# Design review: a nanobody against a NifU C-terminal domain protein

The target was the NIF system FeS cluster assembly NifU C-terminal domain-containing protein.

Target sequence, possibly a single domain: MEDLESKVVEAIKYVRPSLQNDGGDIEFVKLEGYKVYVRLQGACAGCMMAEMTLKNGVERMLKYNVDDKLEVVDLTLEER

Starting nanobody, numbered sequentially along the chain: QVQLQESGGGLVQAGGSLRLSCAASRSIDSFNAMNWYRQPPGMQRELVATITRDGSTNYADSVKGRFTISRDRARNTVYLQMNSLKPEDTGVYYCNAFELSFRRASYGFYWGQGTQVTVSS

The predicted pose of the binder on its target:
């Protein structure tokens, strides 16, 4: 269980540099079961499709690199 | 539109070494990470090694100290140096690249065709 969270946090580091280079970022918030809660930063507030595409990319990366059961929950989209 | 081509697999005796190569059709600096996976006979594909854009590396516990991932940016190539090979290292080795572009709002997850590594006792 602790291994899963550590693997998720490490894998999210794969995406941060390219997001930061483009003026954005991603924040790991928590892992509850197989749900990975994140905040994507710097996304256009009115560009829901763009933010959803980035969320889906992170989720696919986590499924392949960590565990196929993982799902990403983008708190930025949820808090709207 | 990204092609990854593995090479360097083959048959080797236990204790031997092999060096795998993965040539990319695009600058390897464009990817967030490049990975080596392996699929042993009758088993699920498993992550072996990762090299990130900034050059940081990570390894599966089963290969730490024996395998080294590296790259040659000028040749757009990632390598896996495999030393002290064991029969348990037998499998198909796949090169993989991942990219996420905030500016383009897109992602890519690319696989090579694989190269067979067989380690005999």
């Amino acid at each position: 269980m602790e291994d899963l969270e550590s693997k998720v946090v490490e894998a999210i580091k794969y995406v941060r540099p390219s997001l930061q280079n483009d003026g954005g970022d991603i924040e790991f918030v928590k892992l509850e079961g197989y749900k990975v809660y994140v905040r994507l930063q710097g996304a256009c507030a009115g560009c829901m499709m763009a933010e959803m595409t980035l969320k889906n990319g992170v989720e696919r990366m986590l499924k392949y690199n960590v565990d196929d059961k993982l799902e990403v929950v983008d708190l930025t989209l949820e808090e709207r | 539109q990204v092609q990854l081509q593995e090479s360097g697999g083959g048959l080797v005796q236990a204790g031997g070494s092999l060096r795998l190569s993965c040539a990319a059709s695009r600058s390897i600096d464009s990817f967030n990470a490049m990975n080596w996976y392996r699929q042993p006979p009758g088993m699920q594909r498993e992550l072996v090694a990762t090299i990130t854009r900034d050059g940081s590396t990570n390894y599966a516990d089963s290969v730490k100290g024996r395998f080294t991932i590296s790259r040659d940016r000028a040749r757009n190539t990632v390598y896996l140096q495999m030393n002290s090979l064991k029969p348990e290292d037998t499998g198909v080795y796949y090169c993989n690249a991942f990219e996420l572009s905030f500016r383009r709002a897109s992602y890519g997850f690319y696989w090579g065709q694989g190269t067979q590594v067989t380690v005999s006792s």

All structures and binding outcomes here came from prediction, not measurement.

## 1. F98L

F98L, in CDR3, was predicted to weaken binding, and the starting design was retained. The phenylalanine had rested against target V15 and M61. The leucine variant could not be placed reliably, so a need for the ring was only an inference.

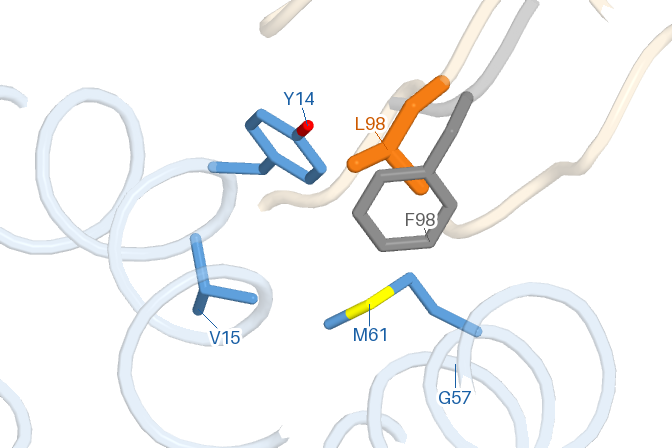
F98L beside target V15, G57 and M61, with the old side chain gray, the new one orange and target residues blue. Here and below, any dashes link polar atoms that lie close in one sampled model; the discussion ignores those that don't recur across predictions.

## 2. F102Q

With F102Q in CDR3, the nanobody was predicted to bind better, and the substitution was carried forward. Glutamine kept the contacts with target L19, D22 and L54, including the backbone hydrogen bond to D22. It gave up target A43 but hydrogen-bonded to the backbone of G42, suggesting that an amide suited this target loop. Elsewhere, binder N35 took over from Y37 in bonding to target N65, while Y37 switched to the backbone of target Y64.

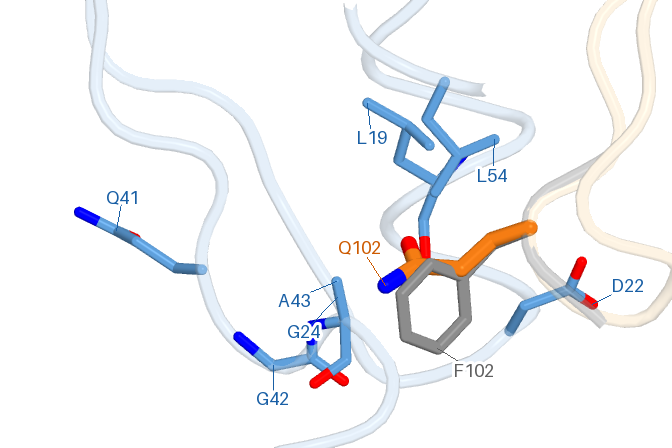
F102Q with target L19, D22, G42, A43 and L54.

## 3. T52V

The CDR2 substitution T52V had a positive predicted effect and joined F102Q in the best design so far. Both side chains lay against target Y14. Valine has a methyl in place of threonine's hydroxyl, which probably made it a better partner for the aromatic ring. Binder L100 also gained a contact with target G57.

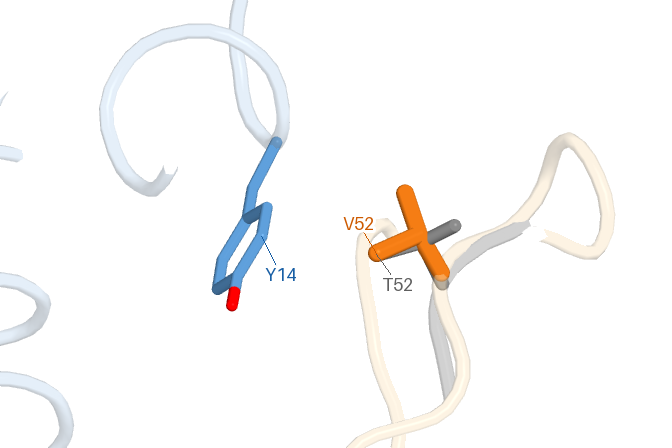
T52V next to target Y14.

## 4. N32V

N32V, in CDR1, was predicted to be damaging and was dropped. Asparagine had hydrogen-bonded to target S18 and the backbone of Y14, whereas valine offered only nonpolar contact with Y14 and V15. Binder L100 also lost its backbone bond to S18. New contacts, including a bond from binder R53 to S18, apparently did not compensate.

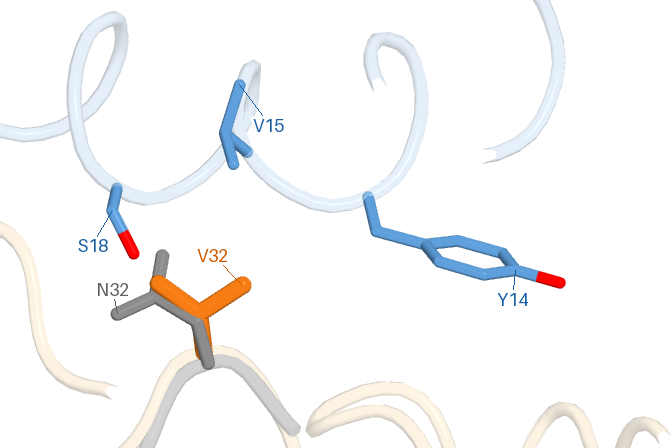
N32V with target Y14, V15 and S18.

## 5. Y107F+F109V

The CDR3 variant Y107F+F109V was predicted to bind far more weakly and was set aside. Binder Y107 had lain along target T53, N56 and G57, and F109 against target R60, M61 and Y64. The pair removed a hydroxyl and an aromatic ring, but no dependable structure emerged to show which loss mattered.

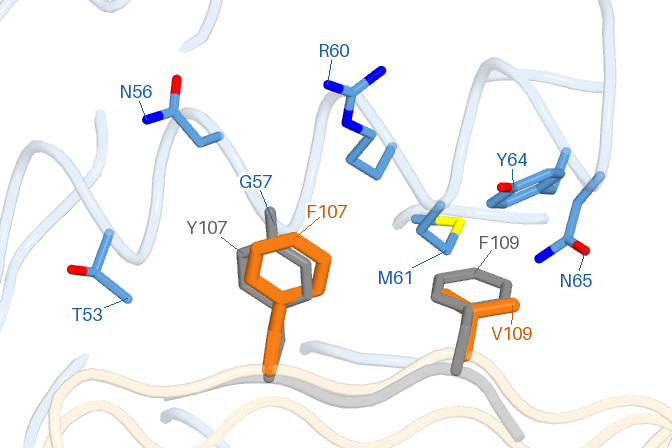
Y107F+F109V along target T53, N56, G57, R60, M61 and Y64.

## 6. F98W+Y107R

F98W+Y107R, also in CDR3, had a strongly negative predicted effect and was discarded. The original rings had covered target V15 and M61 and the stretch around T53, N56 and G57. Tryptophan may have been too bulky, or flexible, charged arginine a poor replacement for a ring. The variant's position on the target was too uncertain to tell.

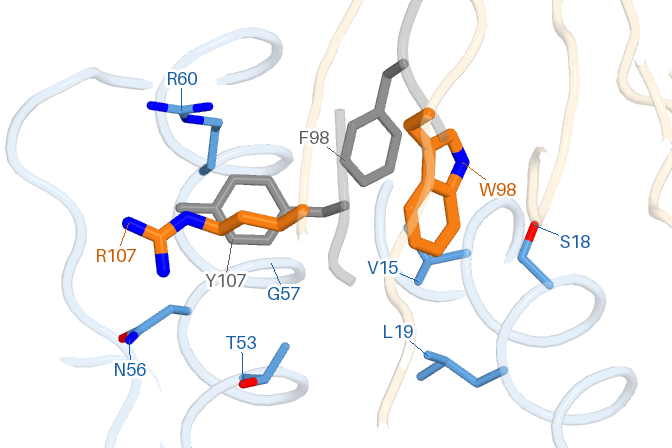
F98W+Y107R near target V15, T53, N56 and G57.

## 7. A33L+F98Y

A33L+F98Y was predicted to strengthen binding, and both substitutions entered the best design so far. In CDR1, leucine kept alanine's contact with target Y14 and reached M61 as well. In CDR3, tyrosine preserved the contacts with target V15 and M61, touched G57 and hydrogen-bonded to its backbone. Binder T50 traded contact with target Y14 for a bond to N65, while binder L100 and Q102 lost target G57 and L54, respectively. Fuller packing and the added hydroxyl were both plausible causes, but neither substitution was tested alone.

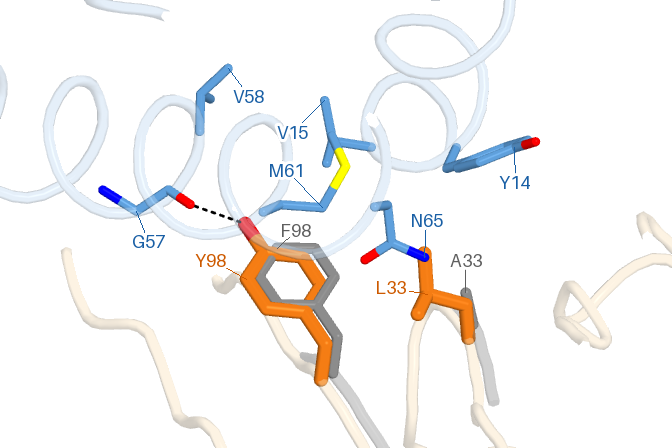
A33L+F98Y among target Y14, V15, G57 and M61.

## 8. A105S+F109L

A105S+F109L, in CDR3, was predicted to be tolerated but brought no gain and was not adopted. Serine touched target A50 as alanine had, and leucine kept phenylalanine's contacts with target R60 and Y64. An aromatic ring therefore seemed dispensable at binder position 109.

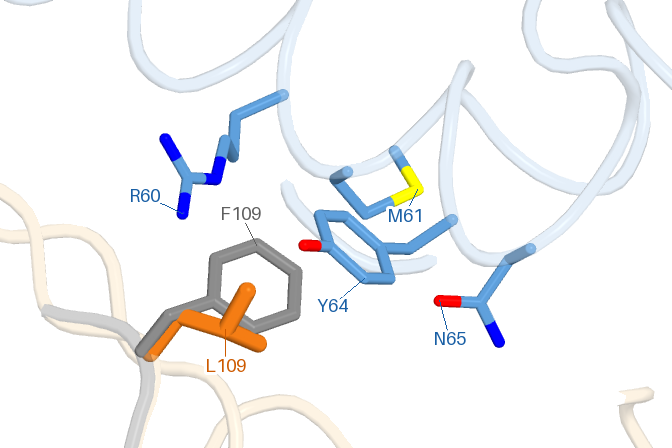
F109L beside target R60, M61 and Y64.

## 9. N32F

The N32F variant was predicted to bind far worse and was dropped. Phenylalanine touched target Y14, V15 and M61 but could not reproduce asparagine's hydrogen bonds to Y14 and S18. The bonds from binder Y98 to target G57 and from binder T50 to target N65 also disappeared, suggesting that the large ring disturbed the surrounding interface.

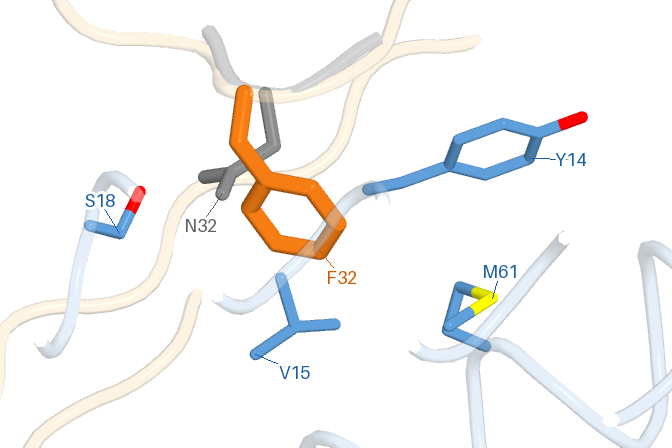
N32F with target Y14, V15, S18 and M61.

## 10. N32V+Q102F

The predicted effect of N32V+Q102F was negative, so neither substitution was kept. Valine again replaced the hydrogen bonds to target Y14 and S18 with nonpolar contact. Phenylalanine added contacts with target A50 and L54 but lost the bond to G42. Both residues had been less favored in earlier single comparisons, so each may have contributed.

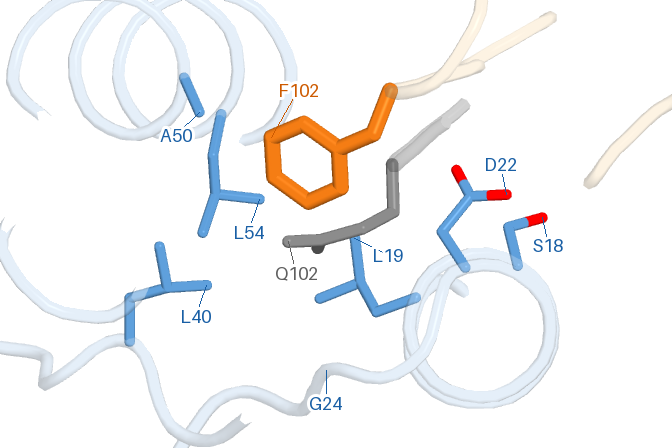
Q102F near target L19, D22, A50 and L54.

## 11. N58Y

N58Y, in CDR2, was predicted to weaken binding and was left out. Asparagine had hydrogen-bonded to target Y14. Tyrosine instead leaned on target Y14 and E10 and bonded to E10, while binder R103 lost its packing against target D22. The original bond may have been the more useful, but the contacts did not clearly explain the result.

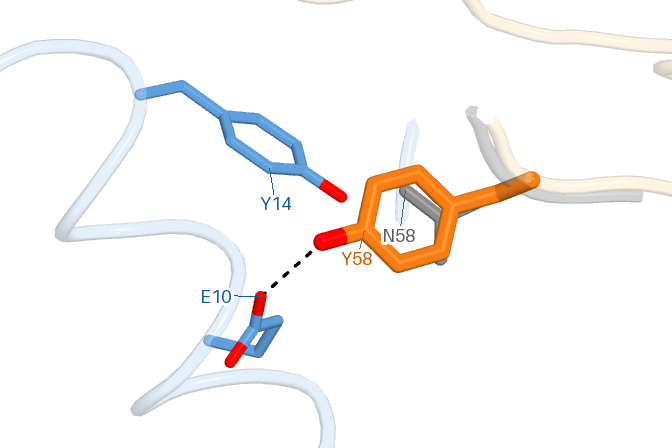
N58Y beside target E10 and Y14.

## 12. L33M+V52I

With L33M+V52I, spanning CDR1 and CDR2, the nanobody was predicted to bind more weakly, and the pair was discarded. Methionine still met target Y14 and M61, and isoleucine still met Y14, but binder T50 lost its hydrogen bond to target N65. One or both longer side chains may have shifted an already close fit.

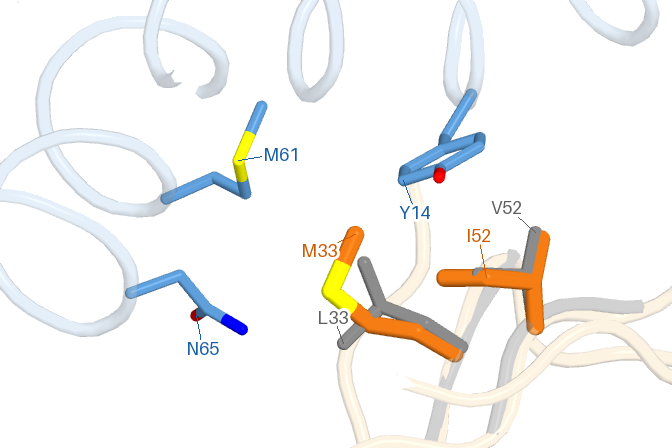
L33M+V52I around target Y14, M61 and N65.

## 13. A105S

A105S alone left predicted binding about the same, and alanine stayed. Either residue touched target A50, and no other contacts changed. The added hydroxyl formed no hydrogen bond to the target and seemed to carry little cost, in agreement with variant 8.

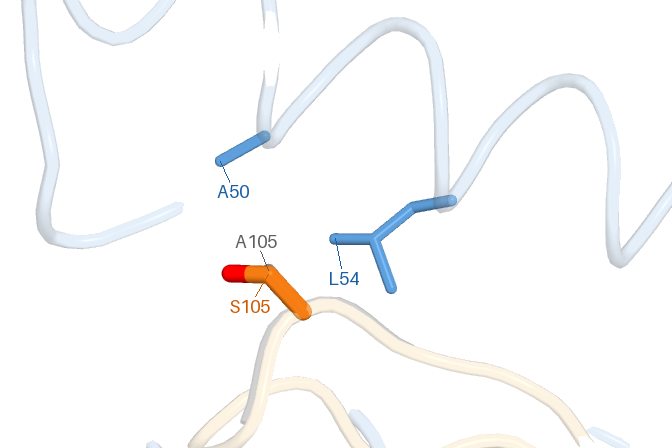
A105S near target A50 and L54.

## 14. Y98H+Y107F

Y98H+Y107F was predicted to be severely damaging and was not kept. Histidine preserved the hydrogen bond to target G57 and the contact with M61, but no longer packed against V15 or G57. Phenylalanine retained Y107's contacts with target T53, N56, G57 and R60. The visible losses pointed to position 98, although Y107F had also been part of the much weaker prediction for variant 5 and could not be cleared.

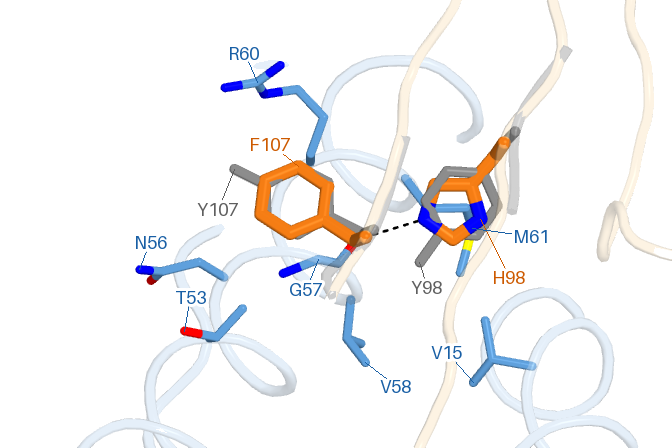
Y98H+Y107F with target V15, T53, N56, G57, R60 and M61.

## 15. L100F

The CDR3 substitution L100F was predicted to weaken binding greatly, so leucine remained. Phenylalanine kept the contacts with target V15, L19 and L54 and the backbone bond to S18, and also reached G57 and V58. However, binder L47 and T50 both lost their hold on target N65. The ring may have overfilled this hydrophobic site and displaced another part of the interface.

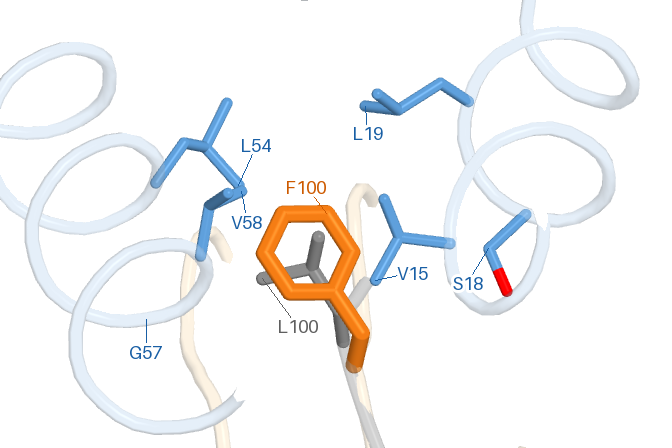
L100F among target V15, S18, L19, L54, G57 and V58.

## 16. N32T+Q102V

The N32T+Q102V variant was predicted to bind worse and was set aside. Threonine still bonded to target S18 and touched V15, but missed the Y14 backbone. Valine held on to target D22 and gained A50 and L54, while losing L19 and the bond to G42. Each substitution thus removed a hydrogen bond to the target backbone, a plausible cost that could not be divided between them.

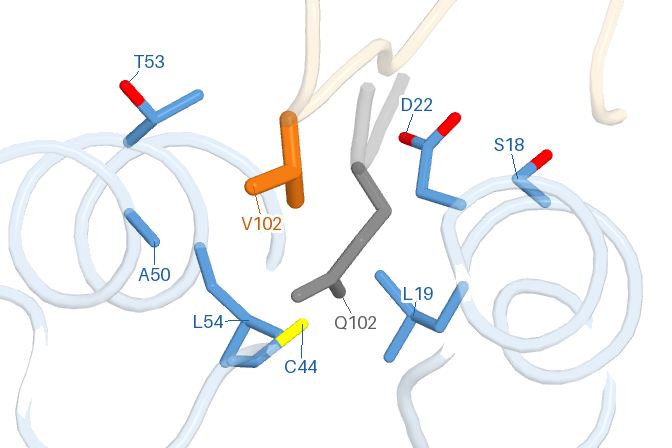
Q102V beside target L19, D22, A50 and L54.

## 17. F109W

F109W had a roughly neutral predicted effect and was not adopted. Tryptophan lay against target R60 and Y64, as phenylalanine and leucine had. This surface appeared to accept several sizeable hydrophobic side chains without rewarding extra bulk.

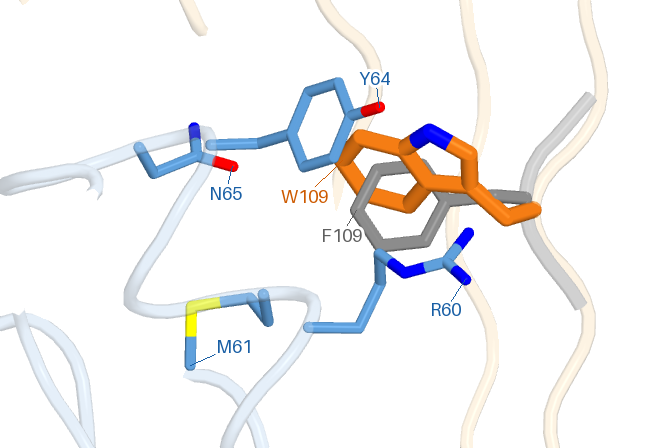
F109W next to target R60, M61 and Y64.

## 18. L100Y+A105R

L100Y+A105R was predicted to bind far more weakly and was discarded. Leucine had sat among target V15, L19 and L54, and alanine against target A50. No trustworthy arrangement was found for the new complex. Crowding at position 100 would fit the L100F result, but the long, charged arginine could also have contributed.

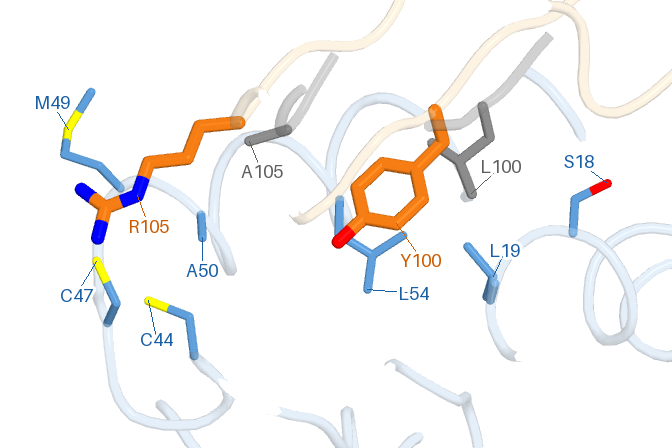
L100Y+A105R near target S18, L19, A50 and L54.

## 19. Y98I

The predicted effect of Y98I was strongly negative, and tyrosine was retained. Isoleucine touched only target M61, losing V15 and G57 along with the backbone hydrogen bond. Binder L33, N58 and Y107 also lost interactions with target M61, Y14 and R60, respectively. Together with F98L, this suggested that a branched aliphatic side chain could not replace the ring.

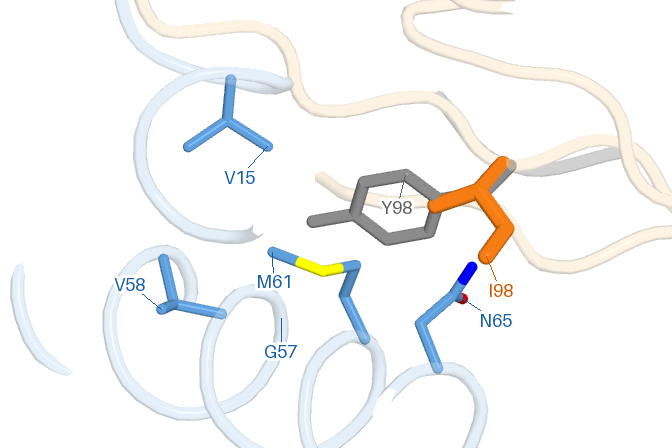
Y98I with target V15, G57 and M61.

## The best design and what the target favors

The best design overall was variant 7, carrying A33L+T52V+F98Y+F102Q. It was predicted to bind far more tightly than the starting nanobody, although its modelled interface was only moderately certain.

Final sequence: QVQLQESGGGLVQAGGSLRLSCAASRSIDSFNLMNWYRQPPGMQRELVATIVRDGSTNYADSVKGRFTISRDRARNTVYLQMNSLKPEDTGVYYCNAYELSQRRASYGFYWGQGTQVTVSS

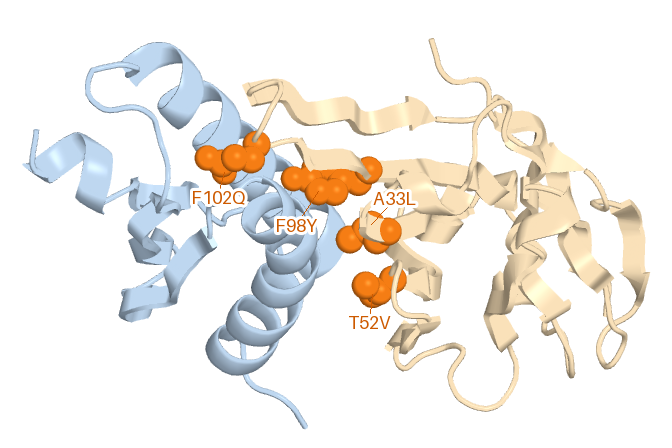
The final complex, with the target pale blue, the binder pale orange and the side chains of A33L+T52V+F98Y+F102Q as orange spheres.

The predictions favored closely sized side chains against the target's helices. Binder position 98 did best with a six-membered aromatic ring on target V15 and M61, with tyrosine also bonding to G57. Position 100 favored leucine against target V15, L19 and L54. Around target Y14, the preferred combination was leucine at 33 and valine at 52, though only the valine's benefit was isolated. Binder Y107 covered the helix from target T53 to R60, and every variant that replaced it was predicted to bind far worse, always with a second substitution present.

Amide side chains were favored at the polar sites: binder N32 for target S18 and the Y14 backbone, binder N58 for target Y14, and binder Q102 for the backbone of target G42. There was more freedom at binder position 105, which accepted alanine or serine, and at 109, which accepted leucine, phenylalanine or tryptophan.

The predictions argued against trading those amides for hydrophobic or aromatic residues, making position 98 aliphatic, putting a ring at 100, or lengthening 33 and 52 together. Larger side chains that touched more of the target were often predicted to weaken binding when existing hydrogen bonds were lost in exchange.